Reading a minibinder interface with a bacterial DUF3717 domain-containing protein

The starting design is a helical minibinder of 90 residues that rests mainly its second and fourth helices against the target, a bacterial DUF3717 domain-containing protein. All structures and outcomes here are computed, so read every effect on binding as a prediction rather than a measurement.

Target sequence: MAATITREQITAALERCCNANPASGPGHKLHPDASRMADLFGVMLRHGRHAVELAAVEPDIQEAINRWAAD

Starting design: SEKYAELIREILEKIRSFVANPPKNPLEEIEKALDKLAEIPAEELPEEPRELEEELRRMIEAGEIPASIGQIIIRIARAAFEEKERLRRQ

Structure prediction before any mutation:
């Protein structure tokens, strides 16, 4: 069965990524993985979705989620 | 619209409260308000969440909130507004 990713799992992954990679530099840039996961979260908000199938997500975003998902 | 302005104020008030009482997961604390914002019809929304972005950037520069938290919220809002524009083209 394809895994589903909830908005709660995305916020946890975002927190993990940002704790390991604080925004820094002149523009306070986010880690690229945090940007990708934030983009997905925003799209889910717009559609009123609380979960999505991971396989339906763009590959770059899938990889970001897999890197920062809790074990 | 008045609904949009009210929700932006609600979100910003909640974020300002994080200064005194930092939550463990800030996104969860504002998620309900963000859902309400996303429910506003596209014709009632501005093209960009400019007011939200401007205040969050000010708070980041003033050191009032962690930069990562502010930038994540800005990015989420931009993505939600950009998705509205993409849906309009379909």
């Amino acid at each position: 069965m394809a895994a589903t990713i909830t908005r709660e799992q995305i916020t946890a992954a975002l927190e993990r990524c940002c704790n390991a990679n604080p925004a820094s530099g002149p523009g306070h840039k986010l880690h690229p993985d945090a940007s990708r996961m934030a983009d997905l979260f925003g799209v889910m908000l717009r559609h009123g979705r609380h979960a999505v199938e991971l396989a339906a997500v763009e590959p770059d975003i899938q990889e970001a989620i897999n890197r920062w998902a809790a074990d | 619209s008045e609904k949009y302005a009210e929700l932006i104020r609600e979100i910003l008030e909640k974020i300002r409260s994080f200064v005194a009482n930092p939550p463990k997961n800030p996104l969860e604390e504002i998620e309900k308000a963000l859902d309400k914002l996303a429910e506003i019809p596209a014709e009632e929304l501005p093209e960009e969440p400019r007011e939200l972005e401007e205040e969050l950037r000010r708070m980041i520069e003033a050191g009032e909130i962690p930069a990562s938290i502010g930038q994540i919220i800005i990015r989420i809002a931009r993505a939600a507004f950009e998705e509205k524009e993409r849906l309009r083209r379909q």

Binder L27, L34, I72 and I76 cover a largely nonpolar patch formed by target L14, C18, L30, A38, F41 and L45. Around it, binder E31 and D35 pair with target R7, and binder R75 with target D39. Binder I60, E61, A67 and Q71 surround target H28 in a loop, while the end of helix 4 meets target R46 and H47.

Every substitution is in the binder. Each candidate is made from, and compared with, the working design, which is the best so far.

Binder E39, in helix 2, has no steady contact with the target. What does E39A do?

Result: The score is essentially level. Alanine only brushes target R46, so this position seems to contribute little.

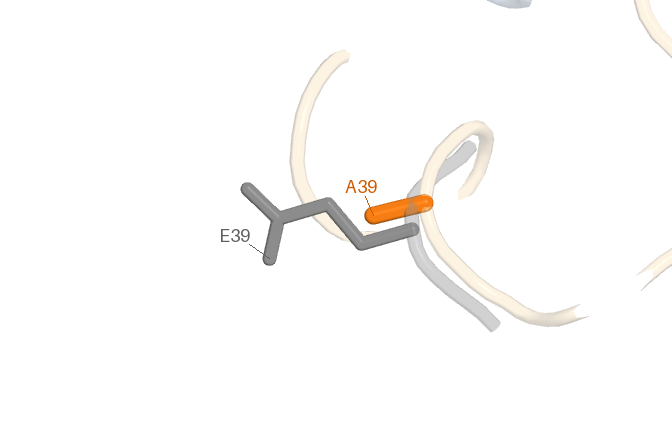
E39A, with no target residue near enough to draw; close-ups show the old side chain in gray, the new one in orange and target residues in blue. Only one of the repeated predictions is pictured each time, with dashes for its possible hydrogen bonds; the text goes by what most predictions agree on, which may be fewer bonds.

Binder A67, in helix 4, rests against target H28. How does A67P fare?

Result: The calculation has no real preference. Compact proline keeps that contact, and the hydrogen bond from binder E61 to target H28 disappears without evident cost.

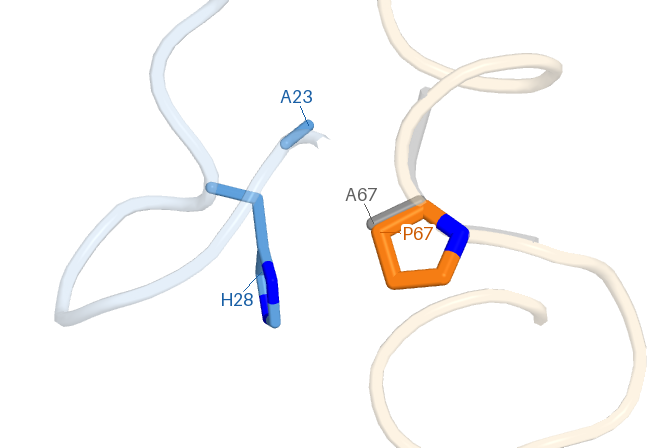
A67P with target A23 and H28.

In helix 4, binder R75 lies on target S35 and A38 and pairs with D39, while binder E83 touches target V43 and R46 and hydrogen-bonds to H47. What follows from R75K+E83G?

Result: The candidate scores about the same. Lysine preserves the salt bridge and adds a hydrogen bond to target S35. Glycine gives up nearly all of the glutamate's contacts, and binder A38, K84 and L87 also lose interactions with target R46 and H47. Either that edge is forgiving or the substitutions offset each other.

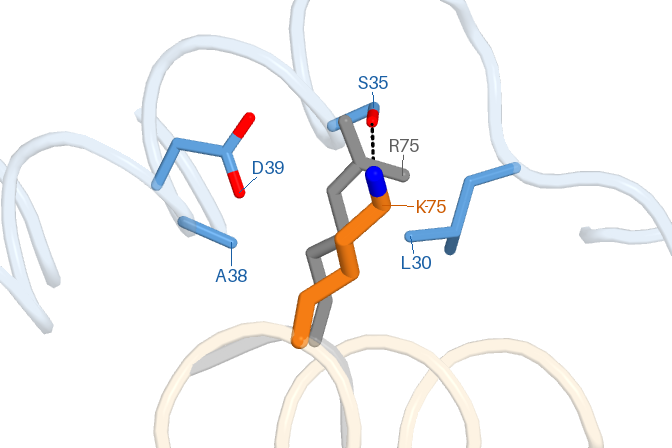
R75K with target L30, S35, A38 and D39.

Binder N25, in a loop, grazes target T11, A12 and E15. What is the effect of N25S?

Result: Little changes in the score. Serine still skims target T11 and E15, and either small polar residue appears to suit this rim.

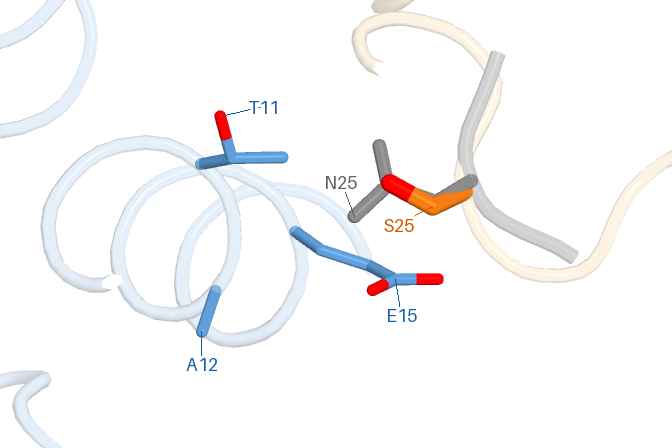
N25S with target T11, A12 and E15.

Binder I60, in helix 3, leans on target H28. What happens with I60W?

Result: The modelled interface deteriorates. Tryptophan finds no steady contact, and target H28 also loses its hydrogen bond with binder E61 and its packing with binder Q71. The large ring probably fits poorly beside this loop.

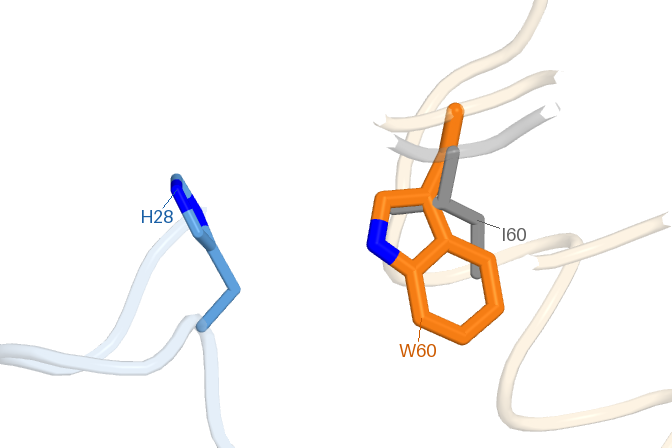
I60W with target H28.

Binder Q71, in helix 4, hydrogen-bonds to the backbone of target G27 and H28 and packs against H28 and L30. How does Q71N compare?

Result: It is inferior by the score. Asparagine keeps the bond to target H28 and the contact with L30, but loses the G27 bond and the H28 packing; binder E61 loses its bond too. Being one carbon shorter, it may not reach far enough to cover the loop.

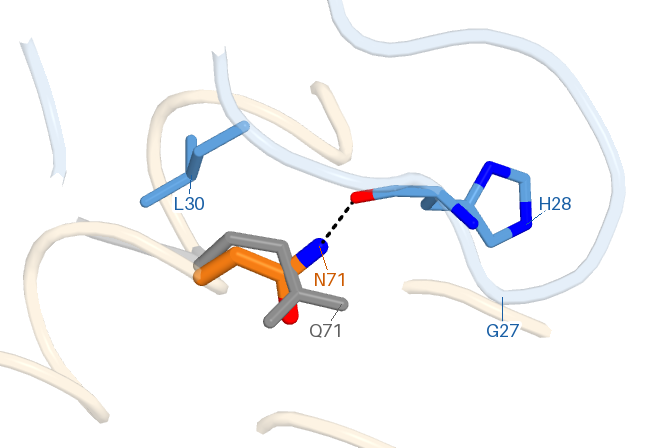
Q71N with target G27, H28 and L30.

Binder A67 offers target H28 just a methyl group. What does A67Y bring?

Result: It is strongly disfavored by the calculation. Tyrosine touches target A23 as well as H28, and the binder E61 bond is lost. Proline lost that bond without penalty, so crowding of the loop is the likelier cause.

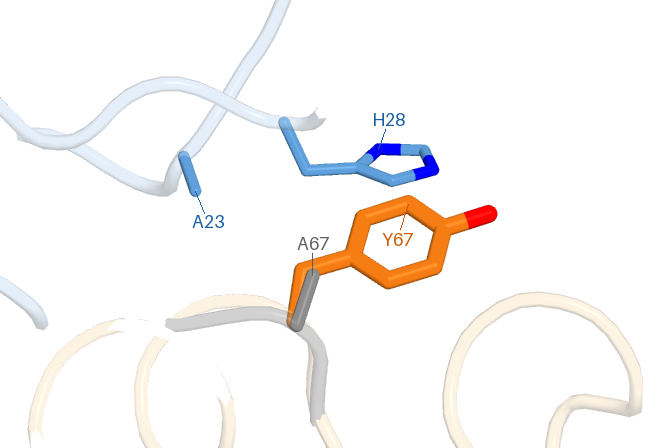
A67Y with target A23 and H28.

Binder D35, in helix 2, forms a salt bridge with target R7. What comes of reversing its charge with D35K?

Result: The score hardly moves. Lysine has only glancing contact with target R7 and L45. The aspartate's bridge seems dispensable, perhaps because binder E31 still pairs with the same arginine.

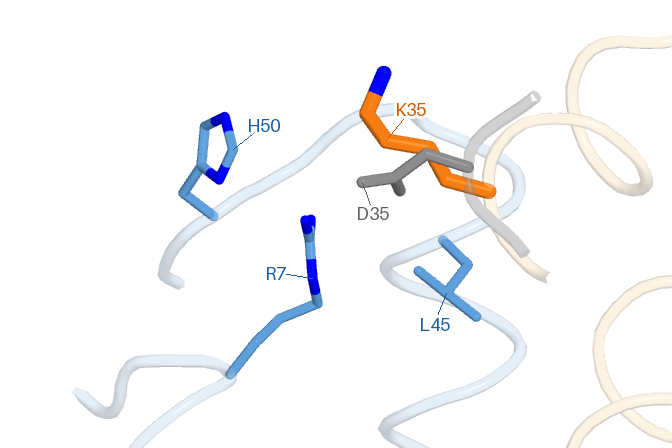
D35K with target R7, L45 and H50.

Binder R16, in helix 1, makes no steady target contact, while binder A67 adjoins target H28. How does R16A+A67I fare?

Result: It scores below the working design. Position 16 stays out of contact and isoleucine still meets target H28. Binder S68 gains a hydrogen bond to the backbone of target A23, while binder E61 loses its bond. Bulk at 67 would fit the tyrosine result, but R16A may share responsibility.

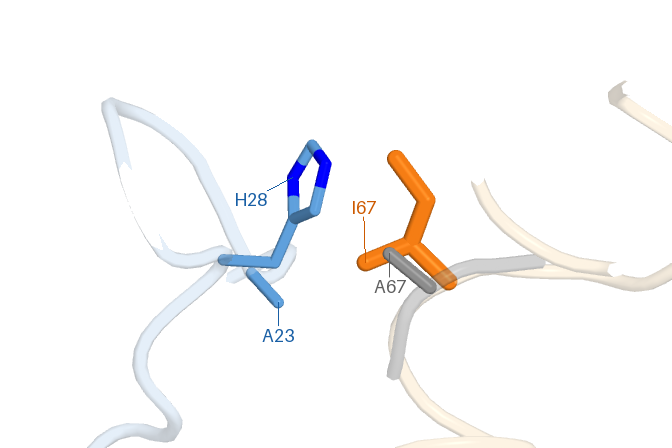
A67I with target A23 and H28.

Binder E28, in helix 2, sits near target E8, which is also negative. What does E28H do?

Result: The modelled interface improves, and this becomes the working design. The binder's new histidine has no steady target contact, so the gain probably comes from removing repulsion between like charges.

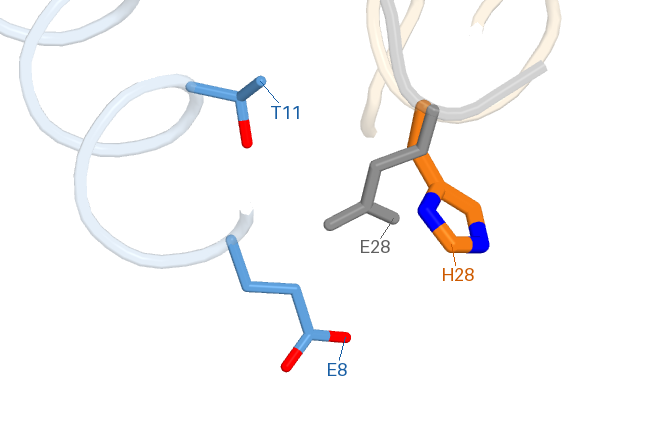
E28H with target E8 and T11.

Binder E31, in helix 2, packs against target R7 and F41 and forms a salt bridge with R7. What is the effect of E31Y?

Result: The calculation disfavors it. Tyrosine keeps target F41 but lets go of R7, and binder Q71 loses its bond to the backbone of target H28. An uncharged ring likely cannot replace the acid's pairing with arginine.

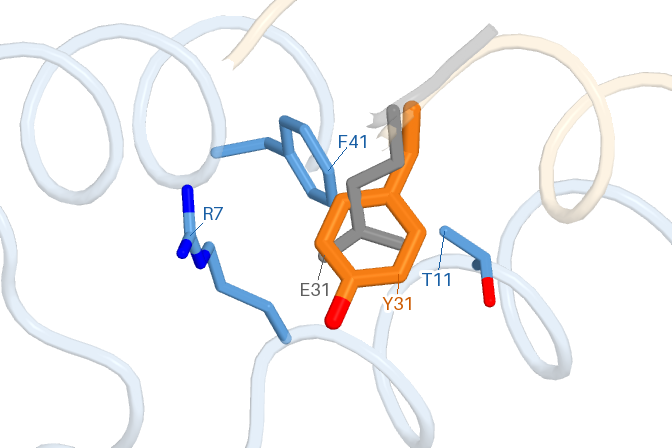
E31Y with target R7, T11 and F41.

Binder I40, in a loop, now only grazes target R46, while binder K84, in helix 4, packs against it. What follows from I40A+K84M?

Result: The pair is superior by the score, and both are carried forward. Alanine makes no steady contact, methionine touches target R46 lightly, and binder Q71 loses its bond to the backbone of target H28. These contacts do not explain the gain. Removing a positive charge beside arginine may help, but neither substitution is tested alone.

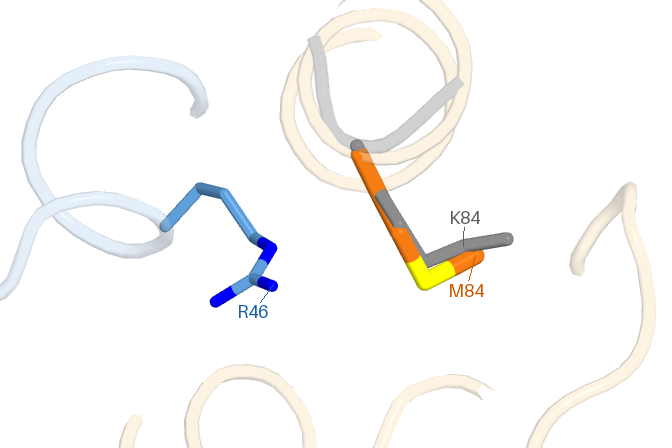
K84M with target R46.

Binder A67 still rests on target H28. How does A67P fare in this updated working design?

Result: Again the score is about even, and alanine stays. Proline holds the contact, and binder S68 gains a bond to the backbone of target A23 with no clear benefit.

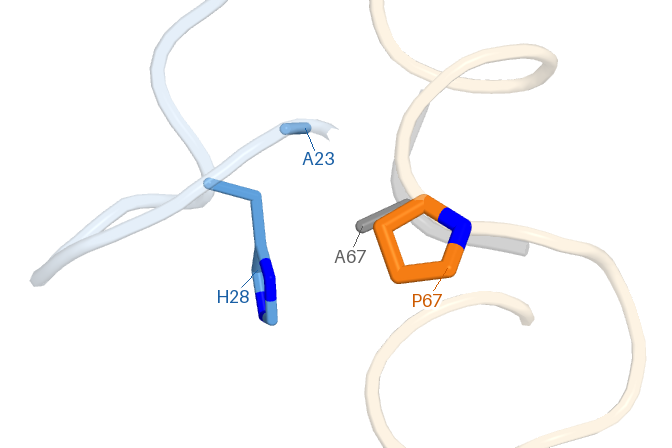
A67P in the updated design, with target A23 and H28.

Binder A38, in helix 2, sits on target L45 and makes a backbone hydrogen bond to R46; binder L87, in helix 4, lies against target H47. What happens with A38E+L87A?

Result: The candidate scores far below the working design. Glutamate trades both interactions for contact with target G48, and position 87 loses touch. A larger, charged residue may not fit against target L45, though the two effects cannot be separated.

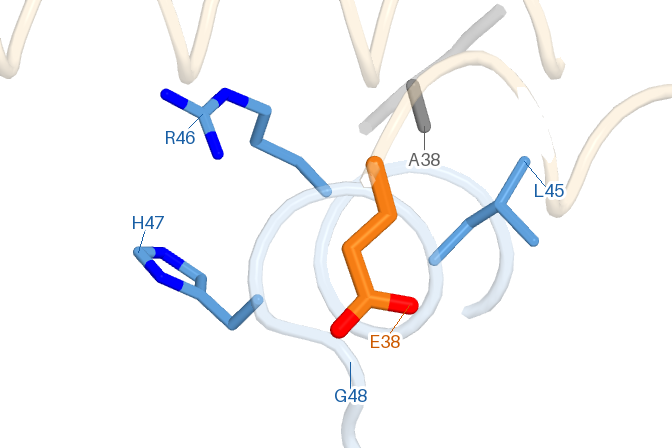
A38E with target L45, R46, H47 and G48.

Binder E31 pairs with target R7 and touches F41, and binder I60 meets target H28. How does E31A+I60V compare?

Result: The modelled interface deteriorates. Alanine retains only target F41, while valine still reaches target H28. Binder H28 now touches target E8, and binder Q71 loses its bond to target G27. Losing the R7 pairing is a plausible cause, as with E31Y, but valine may contribute.

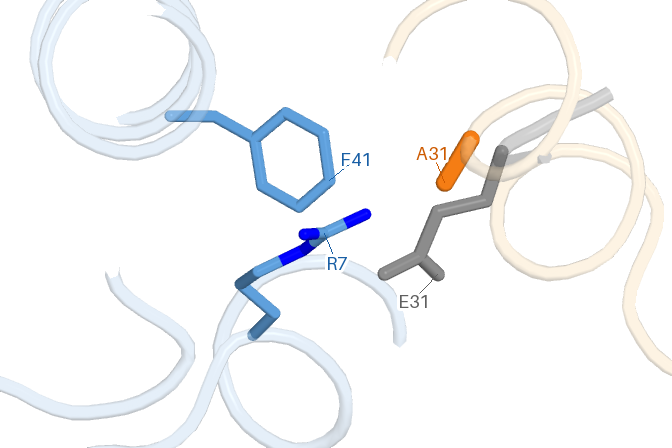
E31A with target R7 and F41.

Binder D35 still bridges to target R7. What does lengthening it with D35E do?

Result: It is favored by the calculation and joins the working design. Glutamate keeps the salt bridge and also packs against target L45. Binder N25 settles onto target E15, while binder L34 and A79 lose contact with target L45 and G42, respectively. The extra carbon probably lets one side chain serve both the arginine and the leucine.

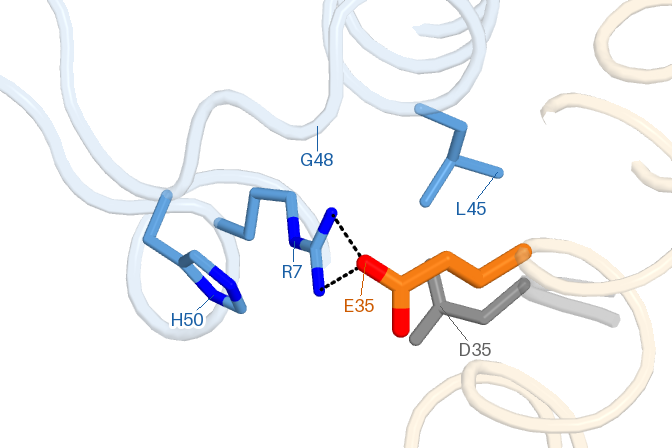
D35E with target R7, L45, G48 and H50.

Binder Q71 now hydrogen-bonds to the backbone of target G27 and lies on H28 and L30. What comes of Q71L?

Result: The score is roughly unchanged, so glutamine remains. Leucine makes no hydrogen bond but packs against target H28, K29 and L30. Taken with Q71N, this suggests that covering the loop matters more than bonding to it.

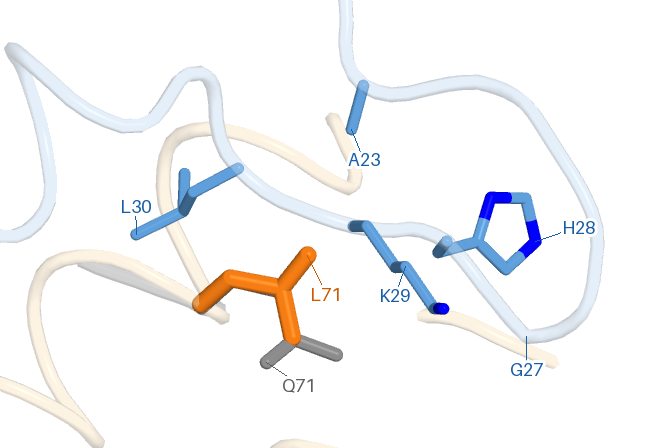
Q71L with target A23, G27, H28, K29 and L30.

The best design overall carries E28H+D35E+I40A+K84M. It scores far above the starting design, and its interface is predicted with confidence.

Final design: SEKYAELIREILEKIRSFVANPPKNPLHEIEKALEKLAEAPAEELPEEPRELEEELRRMIEAGEIPASIGQIIIRIARAAFEEMERLRRQ

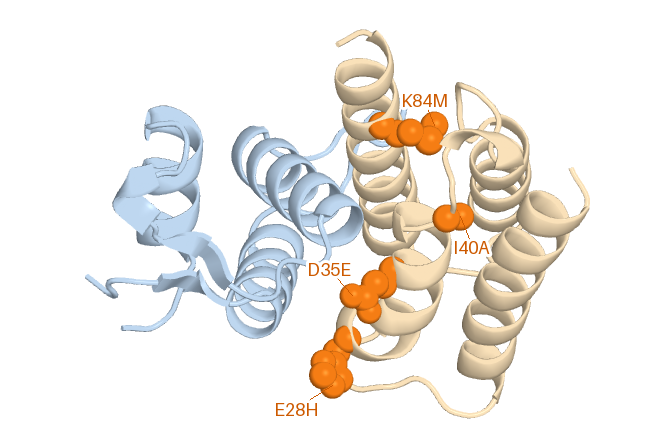
The final complex, with the target in pale blue, the binder in pale orange and side chains that differ from the start as orange spheres.

What does this target want from a binder? The models keep nonpolar binder L27, I72 and I76 over the patch around target L14, C18 and F41, although these positions are never varied. The predictions favor glutamate at binder 31 and 35, facing target R7, with 35 also reaching L45. A positive side chain at binder 75 pairs with target D39. Around target H28, they favor isoleucine at binder 60, a compact residue at 67, and glutamine or leucine at 71. Near target L45, R46 and H47, they favor alanine at binder 38 and 40, methionine at 84 and leucine at 87, on evidence from paired substitutions only.

The predictions argue against an acid at binder 28 beside target E8, large rings at binder 60 or 67, shortening 71 to asparagine, and giving up the acid at 31.